Redesigning a minibinder against outer membrane lipoprotein Blc

Target sequence: MKLFKLLTALYASLSSIALLGCQTKIPQGIEPVMNFQANKYLGKWYEIARINNKFEKNMTQVTADYSLRDDGGIKVVNRGFNTVSQKWAESVGKAYFVKSPNIGALKVSFFGPFYGGYNIVKLDEDYQTVLVAGSCKEYLWILSRKPCISEEIKQAYVKKAAEIGYDTSLLNFDIQTEANCL

Starting binder: MTAEESLERLLREAEEIAEEAAASRGERVKELVRELASKAEDYRRRHREAGALAETVGEFGREFRKLAREEPPDEVAKKARIGVNTLHMNTGR

Modelled complex:
């Protein structure tokens, strides 16, 4: 078989590997924040925006609560209101740093040994607003300590999402539907 | 049936099982989740040519079986839903 056919076969094999879906690797072009201080990140976060995904289908009023585990990881408690079932749901998971604890790159599991990526890609100095990217382009969140954010903050975080290659037209901001932002 | 077509069928069946388990009580919940475990293990056995994907799906099957064995029914139903969503994430669906 000529060299051209061999190269075509190798190319097809690499394409088959790419069909395995999202992995826990930090995605190419994603730079997690440096000098991360996990103790300042703990506590409650409101989900301001997401790219819709299967985990959060029909969910509103979504929050995440982070606390320390005895094993050096982070306990994750996600809560949300399902608008179809009209019930509150809760998921408890665990997170671990994939690099050093001062780099905002984590992996999170809610089921057995199966992890997804949790990459902190923008975070203000006061730990009030955060942009989180998953392992692939299907997963993006904006979280805040308050159930709403100013237009100025929103524009800065949407701009960062666009800069790292997300289609920001997919961001759904109708998450904290009962929020009172005085 | 191709590995891809079989995966799509497995995911539809997993969704149905998770919904039925959430609407069920007692031993019926565990029976449903054991059925899900068997379907995932069967996928691995039938589609060894899918390599890492088949191994991942088989590992989910073992985790569903462990869940059904070790947890009370209410926890099995809740965690089965989480497990099915996780299976979608880890198979790119």
């Amino acid at each position: 078989m000529k060299l051209f056919k061999l190269l075509t076969a190798l190319y097809a094999s690499l394409s088959s590997i790419a069909l395995l879906g999202c992995q826990t690797k930090i995605p190419q072009g994603i730079e997690p924040v440096m000098n991360f201080q996990a103790n300042k990140y703990l506590g409650k976060w409101y989900e301001i925006a997401r790219i819709n995904n299967k985990f959060e289908k029909n969910m509103t009023q979504v929050t995440a609560d982070y606390s320390l585990r005895d094993d050096g990881g982070i306990k994750v408690v996600n809560r949300g209101f399902n608008t179809v079932s009209q019930k509150w749901a809760e998921s408890v998971g665990k997170a671990y740093f994939v690099k050093s604890p001062n780099i905002g790159a984590l992996k999170v599991s809610f089921f057995g040994p199966f992890y997804g990526g949790y990459n902190i890609v923008k975070l203000d100095e006061d730990y009030q607003t955060v942009l989180v990217a998953g392992s692939c382009k299907e997963y993006l969140w904006i979280l805040s300590r308050k159930p709403c954010i100013s237009e100025e903050i929103k524009q800065a975080y949407v701009k960062k999402a666009a800069e790292i290659g997300y289609d920001t037209s997919l961001l759904n901001f109708d998450i904290q539907t009962e929020a009172n932002c005085l | 049936m191709t590995a891809e077509e079989s995966l799509e069928r497995l995911l539809r069946e997993a969704e149905e099982i998770a919904e039925e388990a959430a609407a069920s009580r007692g031993e019926r919940v565990k029976e449903l989740v054991r059925e899900l475990a068997s379907k995932a293990e069967d996928y691995r056995r039938r589609h060894r040519e899918a390599g890492a994907l088949a191994e991942t799906v088989g590992e989910f099957g073992r985790e569903f079986r462990k869940l059904a064995r070790e947890e009370p029914p209410d926890e099995v139903a809740k965690k089965a839903r989480i497990g099915v969503n996780t299976l979608h994430m880890n198979t790119g669906r």

All structures and binding outcomes here are predicted by computer, not measured.

1. G83V/R93Q is far less likely to bind than the starting design, by the model. The binder's Gly83, in helix 4, grazes target Phe111, and its terminal Arg93 makes a backbone hydrogen bond to target Lys54. The variant finds no reliable pose. Valine may crowd Phe111, but the changes cannot be judged separately.

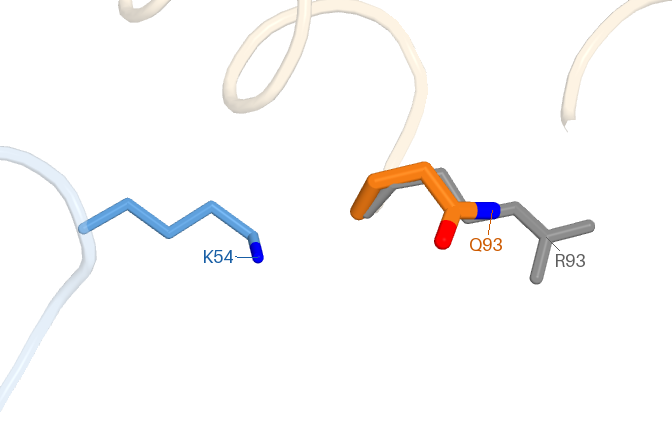
R93Q beside target Lys54, laid onto the earlier pose, with the old side chain gray, the new one orange and the target blue. These views use one predicted model apiece and draw its polar contacts as dashes; the text goes by what most predictions agree on, which may be fewer bonds.

2. N85D/H88F comes out ahead in the prediction and becomes the incumbent. In helix 4, Asp85 keeps the asparagine's contact with target Phe55 and adds packing and a salt bridge with target Lys54. Phe88 lies against that lysine, as histidine did. The binder's Glu15 also pairs with Lys54, while its Arg81 brings a like charge nearby. Acids around the lysine's tip and a ring along its stem plausibly explain the gain.

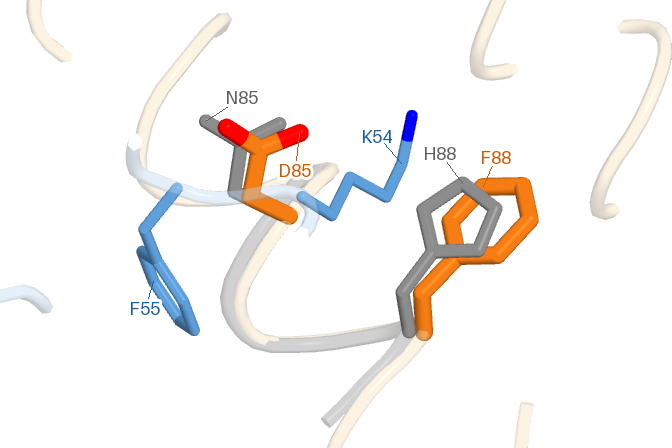
N85D/H88F with target Lys54 and Phe55.

3. The predicted effect of F64L is negative. Leucine in helix 3 still meets target Phe111, and the binder's Glu59 picks up target Pro113. A flat phenyl ring probably fits Phe111 better than a smaller, branched side chain.

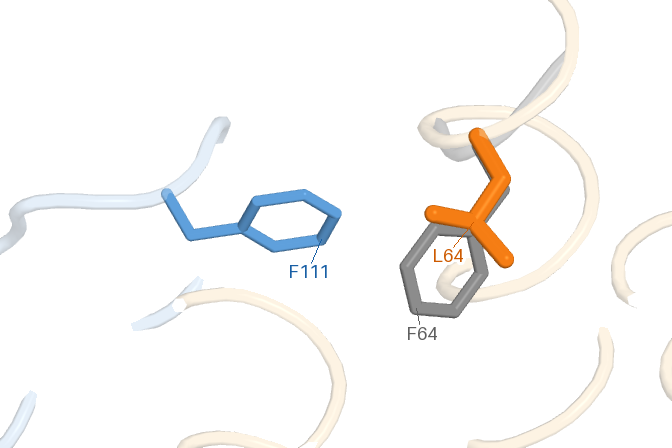
F64L near target Phe111, with the old binder laid onto the new pose.

4. E63D/F64Y is predicted to be severely damaging. In the incumbent, Glu63 rests on target Phe111 and Pro113, and Phe64 on Phe111; the variant has no dependable placement. Aspartate shortens the reach and tyrosine brings a hydroxyl to a greasy patch, so either could be responsible.

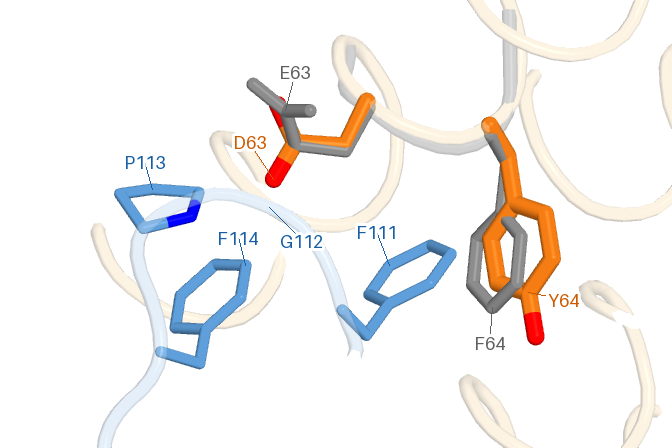
E63D/F64Y laid onto the earlier pose, beside target Phe111, Gly112, Pro113 and Phe114.

5. D85Q falls behind the incumbent in the prediction. Glutamine keeps the contact with target Phe55 and hydrogen-bonds to its backbone, but gives up the packing and salt bridge with target Lys54. The pose shifts, and the binder's Arg81 leaves the lysine too. A neutral amide seems a poor substitute for the acid.

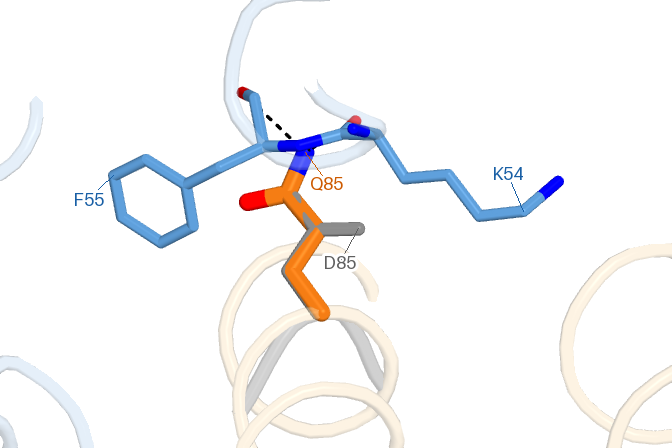
D85Q with target Lys54 and Phe55, the old binder laid onto the new pose.

6. For T86M, the predicted effect is strongly negative. Thr86 in helix 4 sits against target Phe111 and Phe114, and methionine reaches Phe55 and Tyr115 as well. The binder moves, and its Met89 gains a backbone hydrogen bond with target Cys22. Despite the added contacts, the longer side chain may force a poorer overall fit.

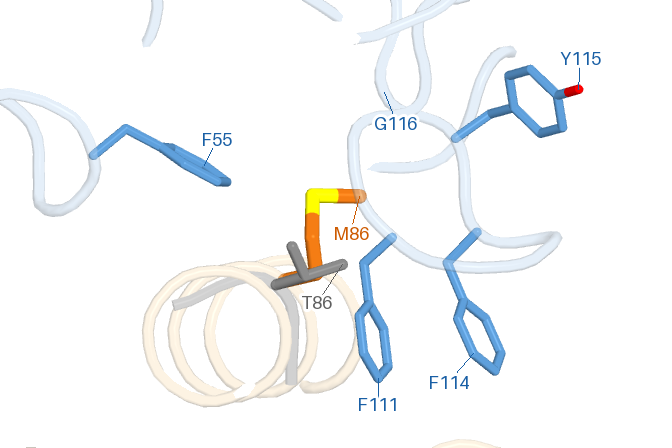
T86M among target Phe55, Phe111, Phe114, Tyr115 and Gly116.

7. E15Y/T56R is much less likely to bind, by the model. Arg56 in helix 3 leans on target Phe114, which threonine only brushed. Tyr15 in helix 1, however, cannot replace the glutamate's salt bridge to target Lys54. As the pose shifts, the binder's Asp85 loses its bridge too, and the loss of charge pairing is a likely cost.

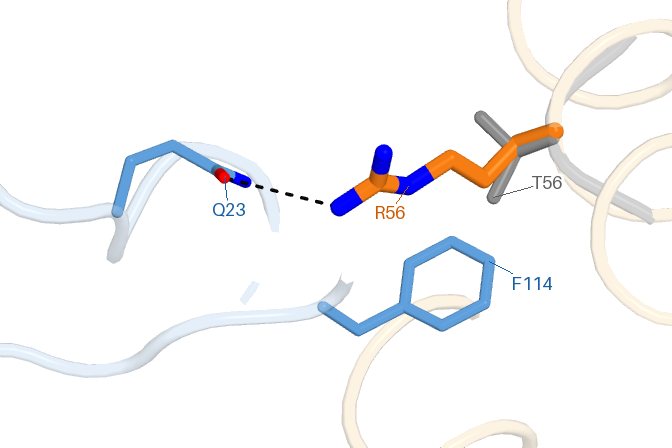
T56R near target Gln23 and Phe114, with the old binder laid onto the new pose.

8. G83Q is predicted to be highly deleterious, and the model cannot place it with confidence. Glycine's light touch on target Phe111 may mean that the ring occupies the space a side chain would need.

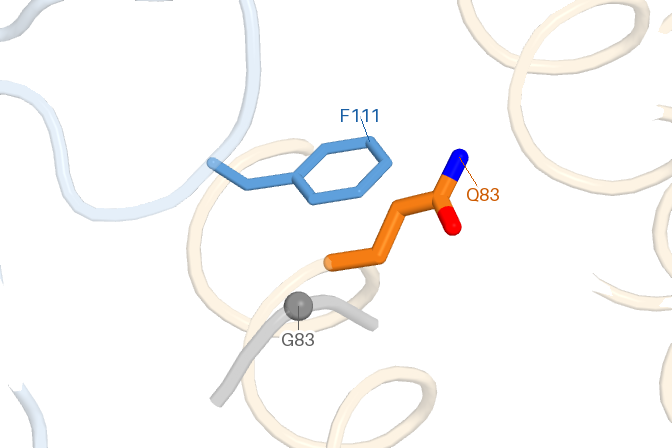
G83Q beside target Phe111.

9. F64I/T91S comes out behind in the prediction. Ile64 still contacts target Phe111, and Ser91 in helix 4 skims target Leu19, where threonine had no lasting partner. The binder's Glu59 gains target Pro113, but its Phe60 loses target Phe114. The result echoes leucine at 64, although the serine may contribute.

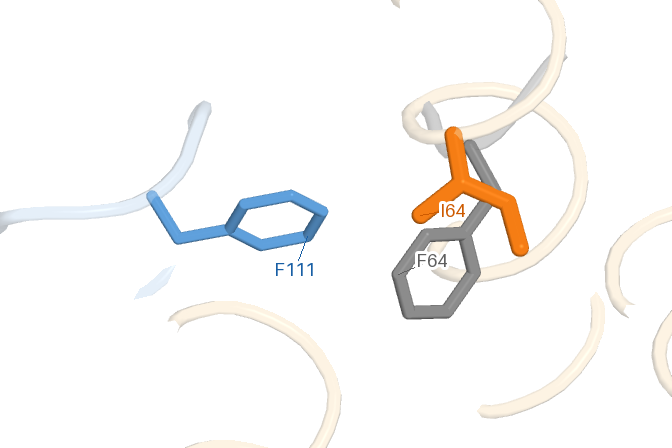
F64I near target Phe111, with the old binder laid onto the new pose.

10. With G83R, the predicted effect is sharply negative. Arginine, like valine and glutamine, leaves the binder without a credible pose. These chemically different residues all add bulk beside target Phe111, which points to lack of room.

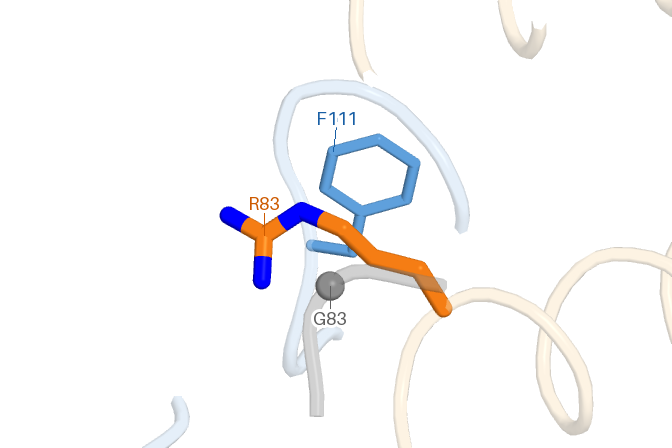
G83R beside target Phe111.

11. R28E/K79R is predicted to be beneficial and is carried forward. Position 28, in helix 2, has no persistent contact with the target before or after. Arg79 in helix 4 only grazes target Phe111, as lysine did. The contacts do not explain the gain.

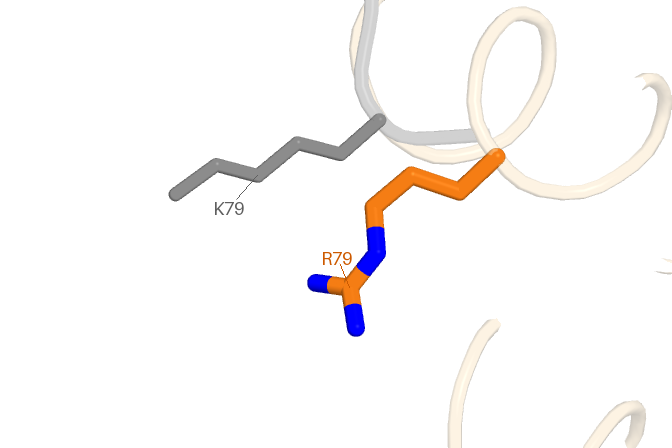
K79R, with no target residue close enough to be drawn.

12. R81E/F88Y is less likely to bind than the new incumbent, by the model. Glu81 removes the like charge near target Lys54 but finds no partner of its own, while Tyr88 lies on the lysine as phenylalanine did. Nothing in these contacts accounts for the decline.

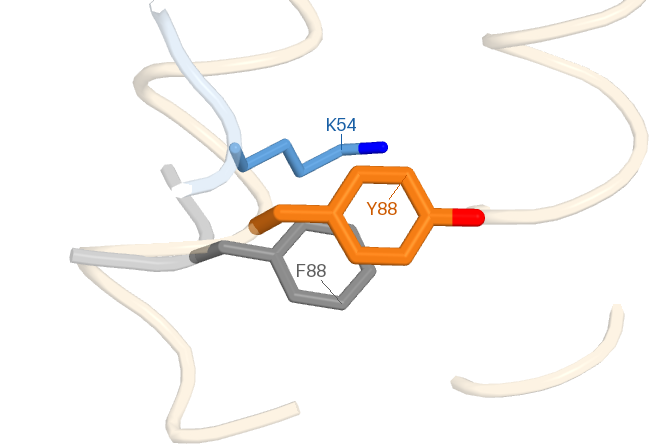
F88Y against target Lys54.

13. F60I/R81Q lands far behind in the prediction. Phe60 in helix 3 spans target Phe111 and Phe114, whereas isoleucine reaches only Phe114. Gln81 makes no stable contact. The binder's Glu63 also loses Phe114, and its Asp85 lets go of target Lys54. Both the aromatic patch and the charge pairing suffer, and neither change can be singled out.

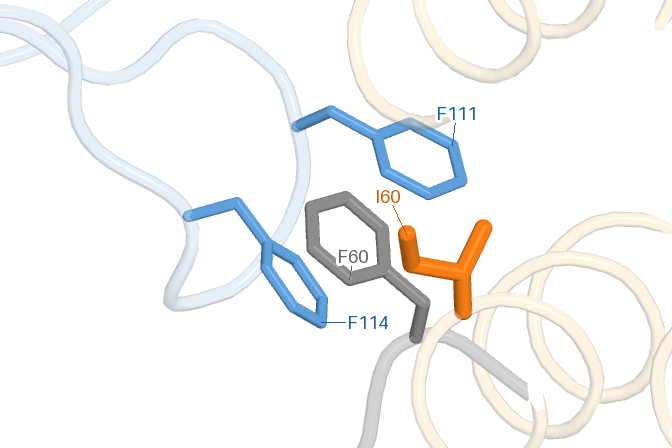
F60I with target Phe111 and Phe114.

14. E63A/N90Q is predicted to be neutral, so the incumbent stays. Ala63 keeps target Phe111 but drops Pro113 and Phe114. At the end of helix 4, Asn90 only skirts target Leu20, Gly21, Cys22, Phe114 and Tyr115; glutamine rests on Phe114 and hydrogen-bonds to target Gln23 and the Tyr115 backbone. The binder's Thr86 loses Phe111. Gains and losses may cancel.

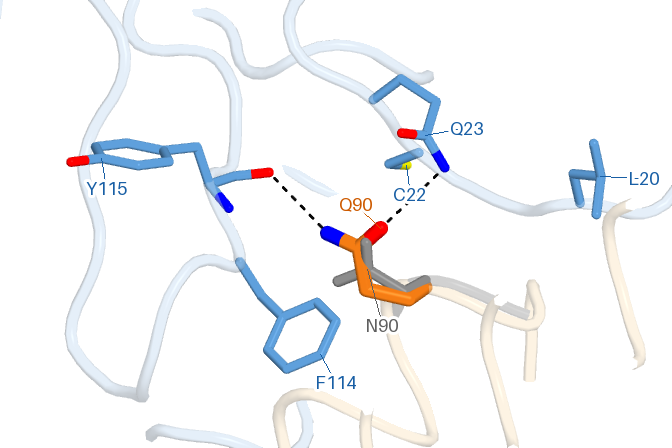
N90Q among target Leu20, Cys22, Gln23, Phe114 and Tyr115.

15. R81E alone is predicted to be very damaging. An acid near target Lys54 looks attractive, yet Glu81 forms no lasting contact and the pose shifts. Arginine may help position helix 4, perhaps by balancing the binder's nearby acids. The milder decline in design 12 suggests that Tyr88 softens the loss.

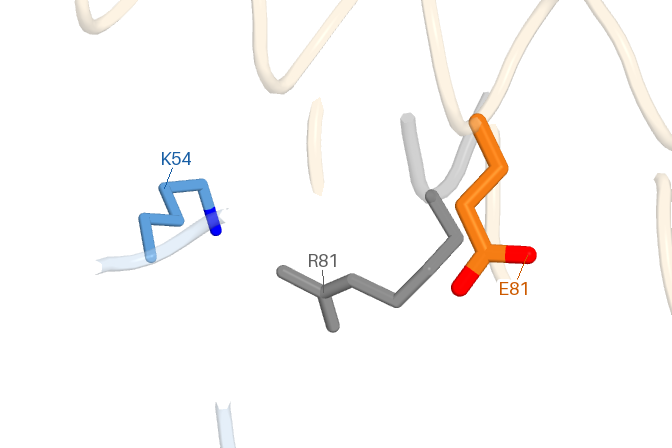
R81E near target Lys54.

16. The predicted effect of E15I/L53I is heavily negative. Ile15 abandons the salt bridge with target Lys54. In helix 3, Ile53 settles against target Ser16, where leucine lightly touched Ser16 and Leu20. The pose moves, and the binder's Asp85 and Arg81 leave Lys54, though its Arg93 regains a backbone hydrogen bond there. As in design 7, losing Glu15 coincides with losing the Asp85 bridge, suggesting that the acids work together.

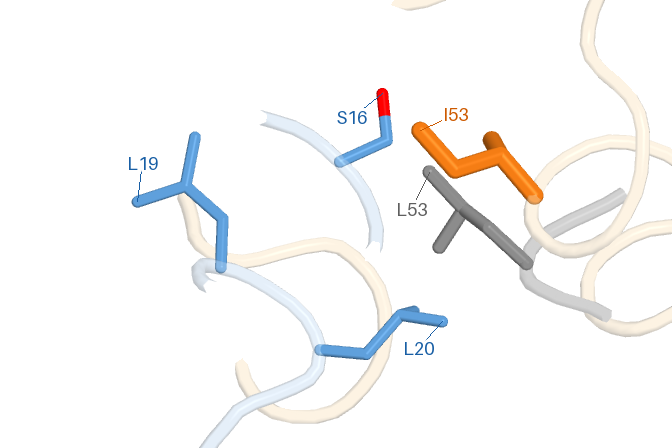
L53I near target Ser16, Leu19 and Leu20.

17. F64W/R79K is predicted to be deleterious. Trp64 still meets target Phe111 and the restored Lys79 still brushes it, but the binder's Thr86 loses that contact. Position 64 may need phenylalanine's particular size and shape, though undoing K79R could also matter.

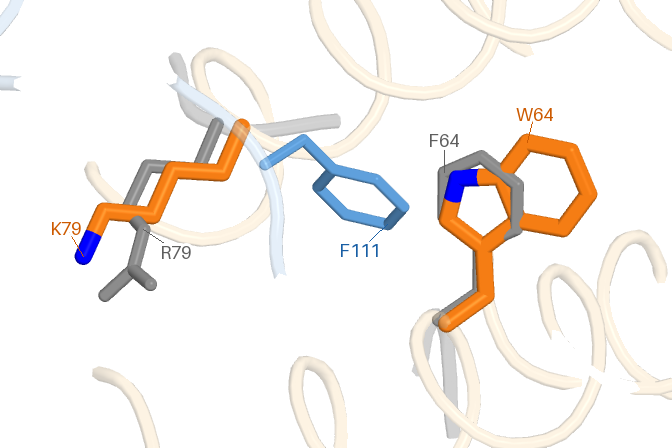
F64W/R79K with target Phe111.

18. N90Y is predicted to be advantageous and replaces the incumbent. Where asparagine made only glancing contacts, tyrosine packs against target Gln23, Phe114 and Tyr115. It hydrogen-bonds to the Tyr115 backbone, and its own backbone bonds with that of target Gly21. The binder's Thr86 loses target Phe111, but a large ring with a polar tip apparently more than compensates.

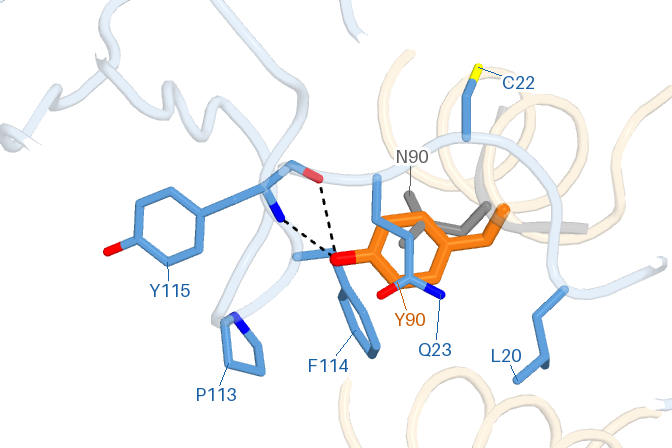
N90Y among target Leu20, Cys22, Gln23, Pro113, Phe114 and Tyr115.

Design 18 is the best overall, carrying R28E/K79R/N85D/H88F/N90Y. Its interface is modelled with confidence, and it is far more likely to bind than the starting design, by the model.

Final binder: MTAEESLERLLREAEEIAEEAAASRGEEVKELVRELASKAEDYRRRHREAGALAETVGEFGREFRKLAREEPPDEVAKRARIGVDTLFMYTGR

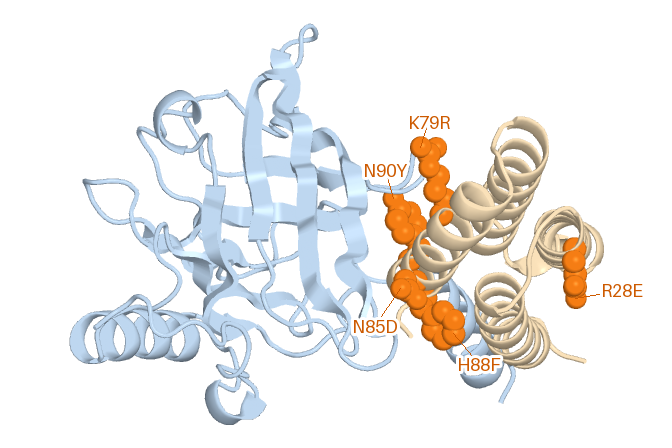
The final complex, with the target pale blue, the binder pale orange and the side chains that differ from the start as orange spheres.

The predictions favor a binder that covers the target's aromatic loop, from Phe110 to Tyr115, with closely fitted side chains. On the binder, that means phenylalanine at 64 and probably 60, compact threonine at 86, and tyrosine at 90, with Glu59, Glu63, Ile82 and Met89 supplying further packing. Glycine at 83 appears to leave room for target Phe111. Around target Lys54, the predictions favor acids at binder positions 85 and probably 15, with Phe88 alongside and Arg81 retained despite its charge. Glu28 and Arg79 are favored as a pair, for reasons unknown. The changes to avoid are added bulk at 83 or 86, an aliphatic residue at 64, an acid at 81, and anything that breaks the salt bridges to Lys54.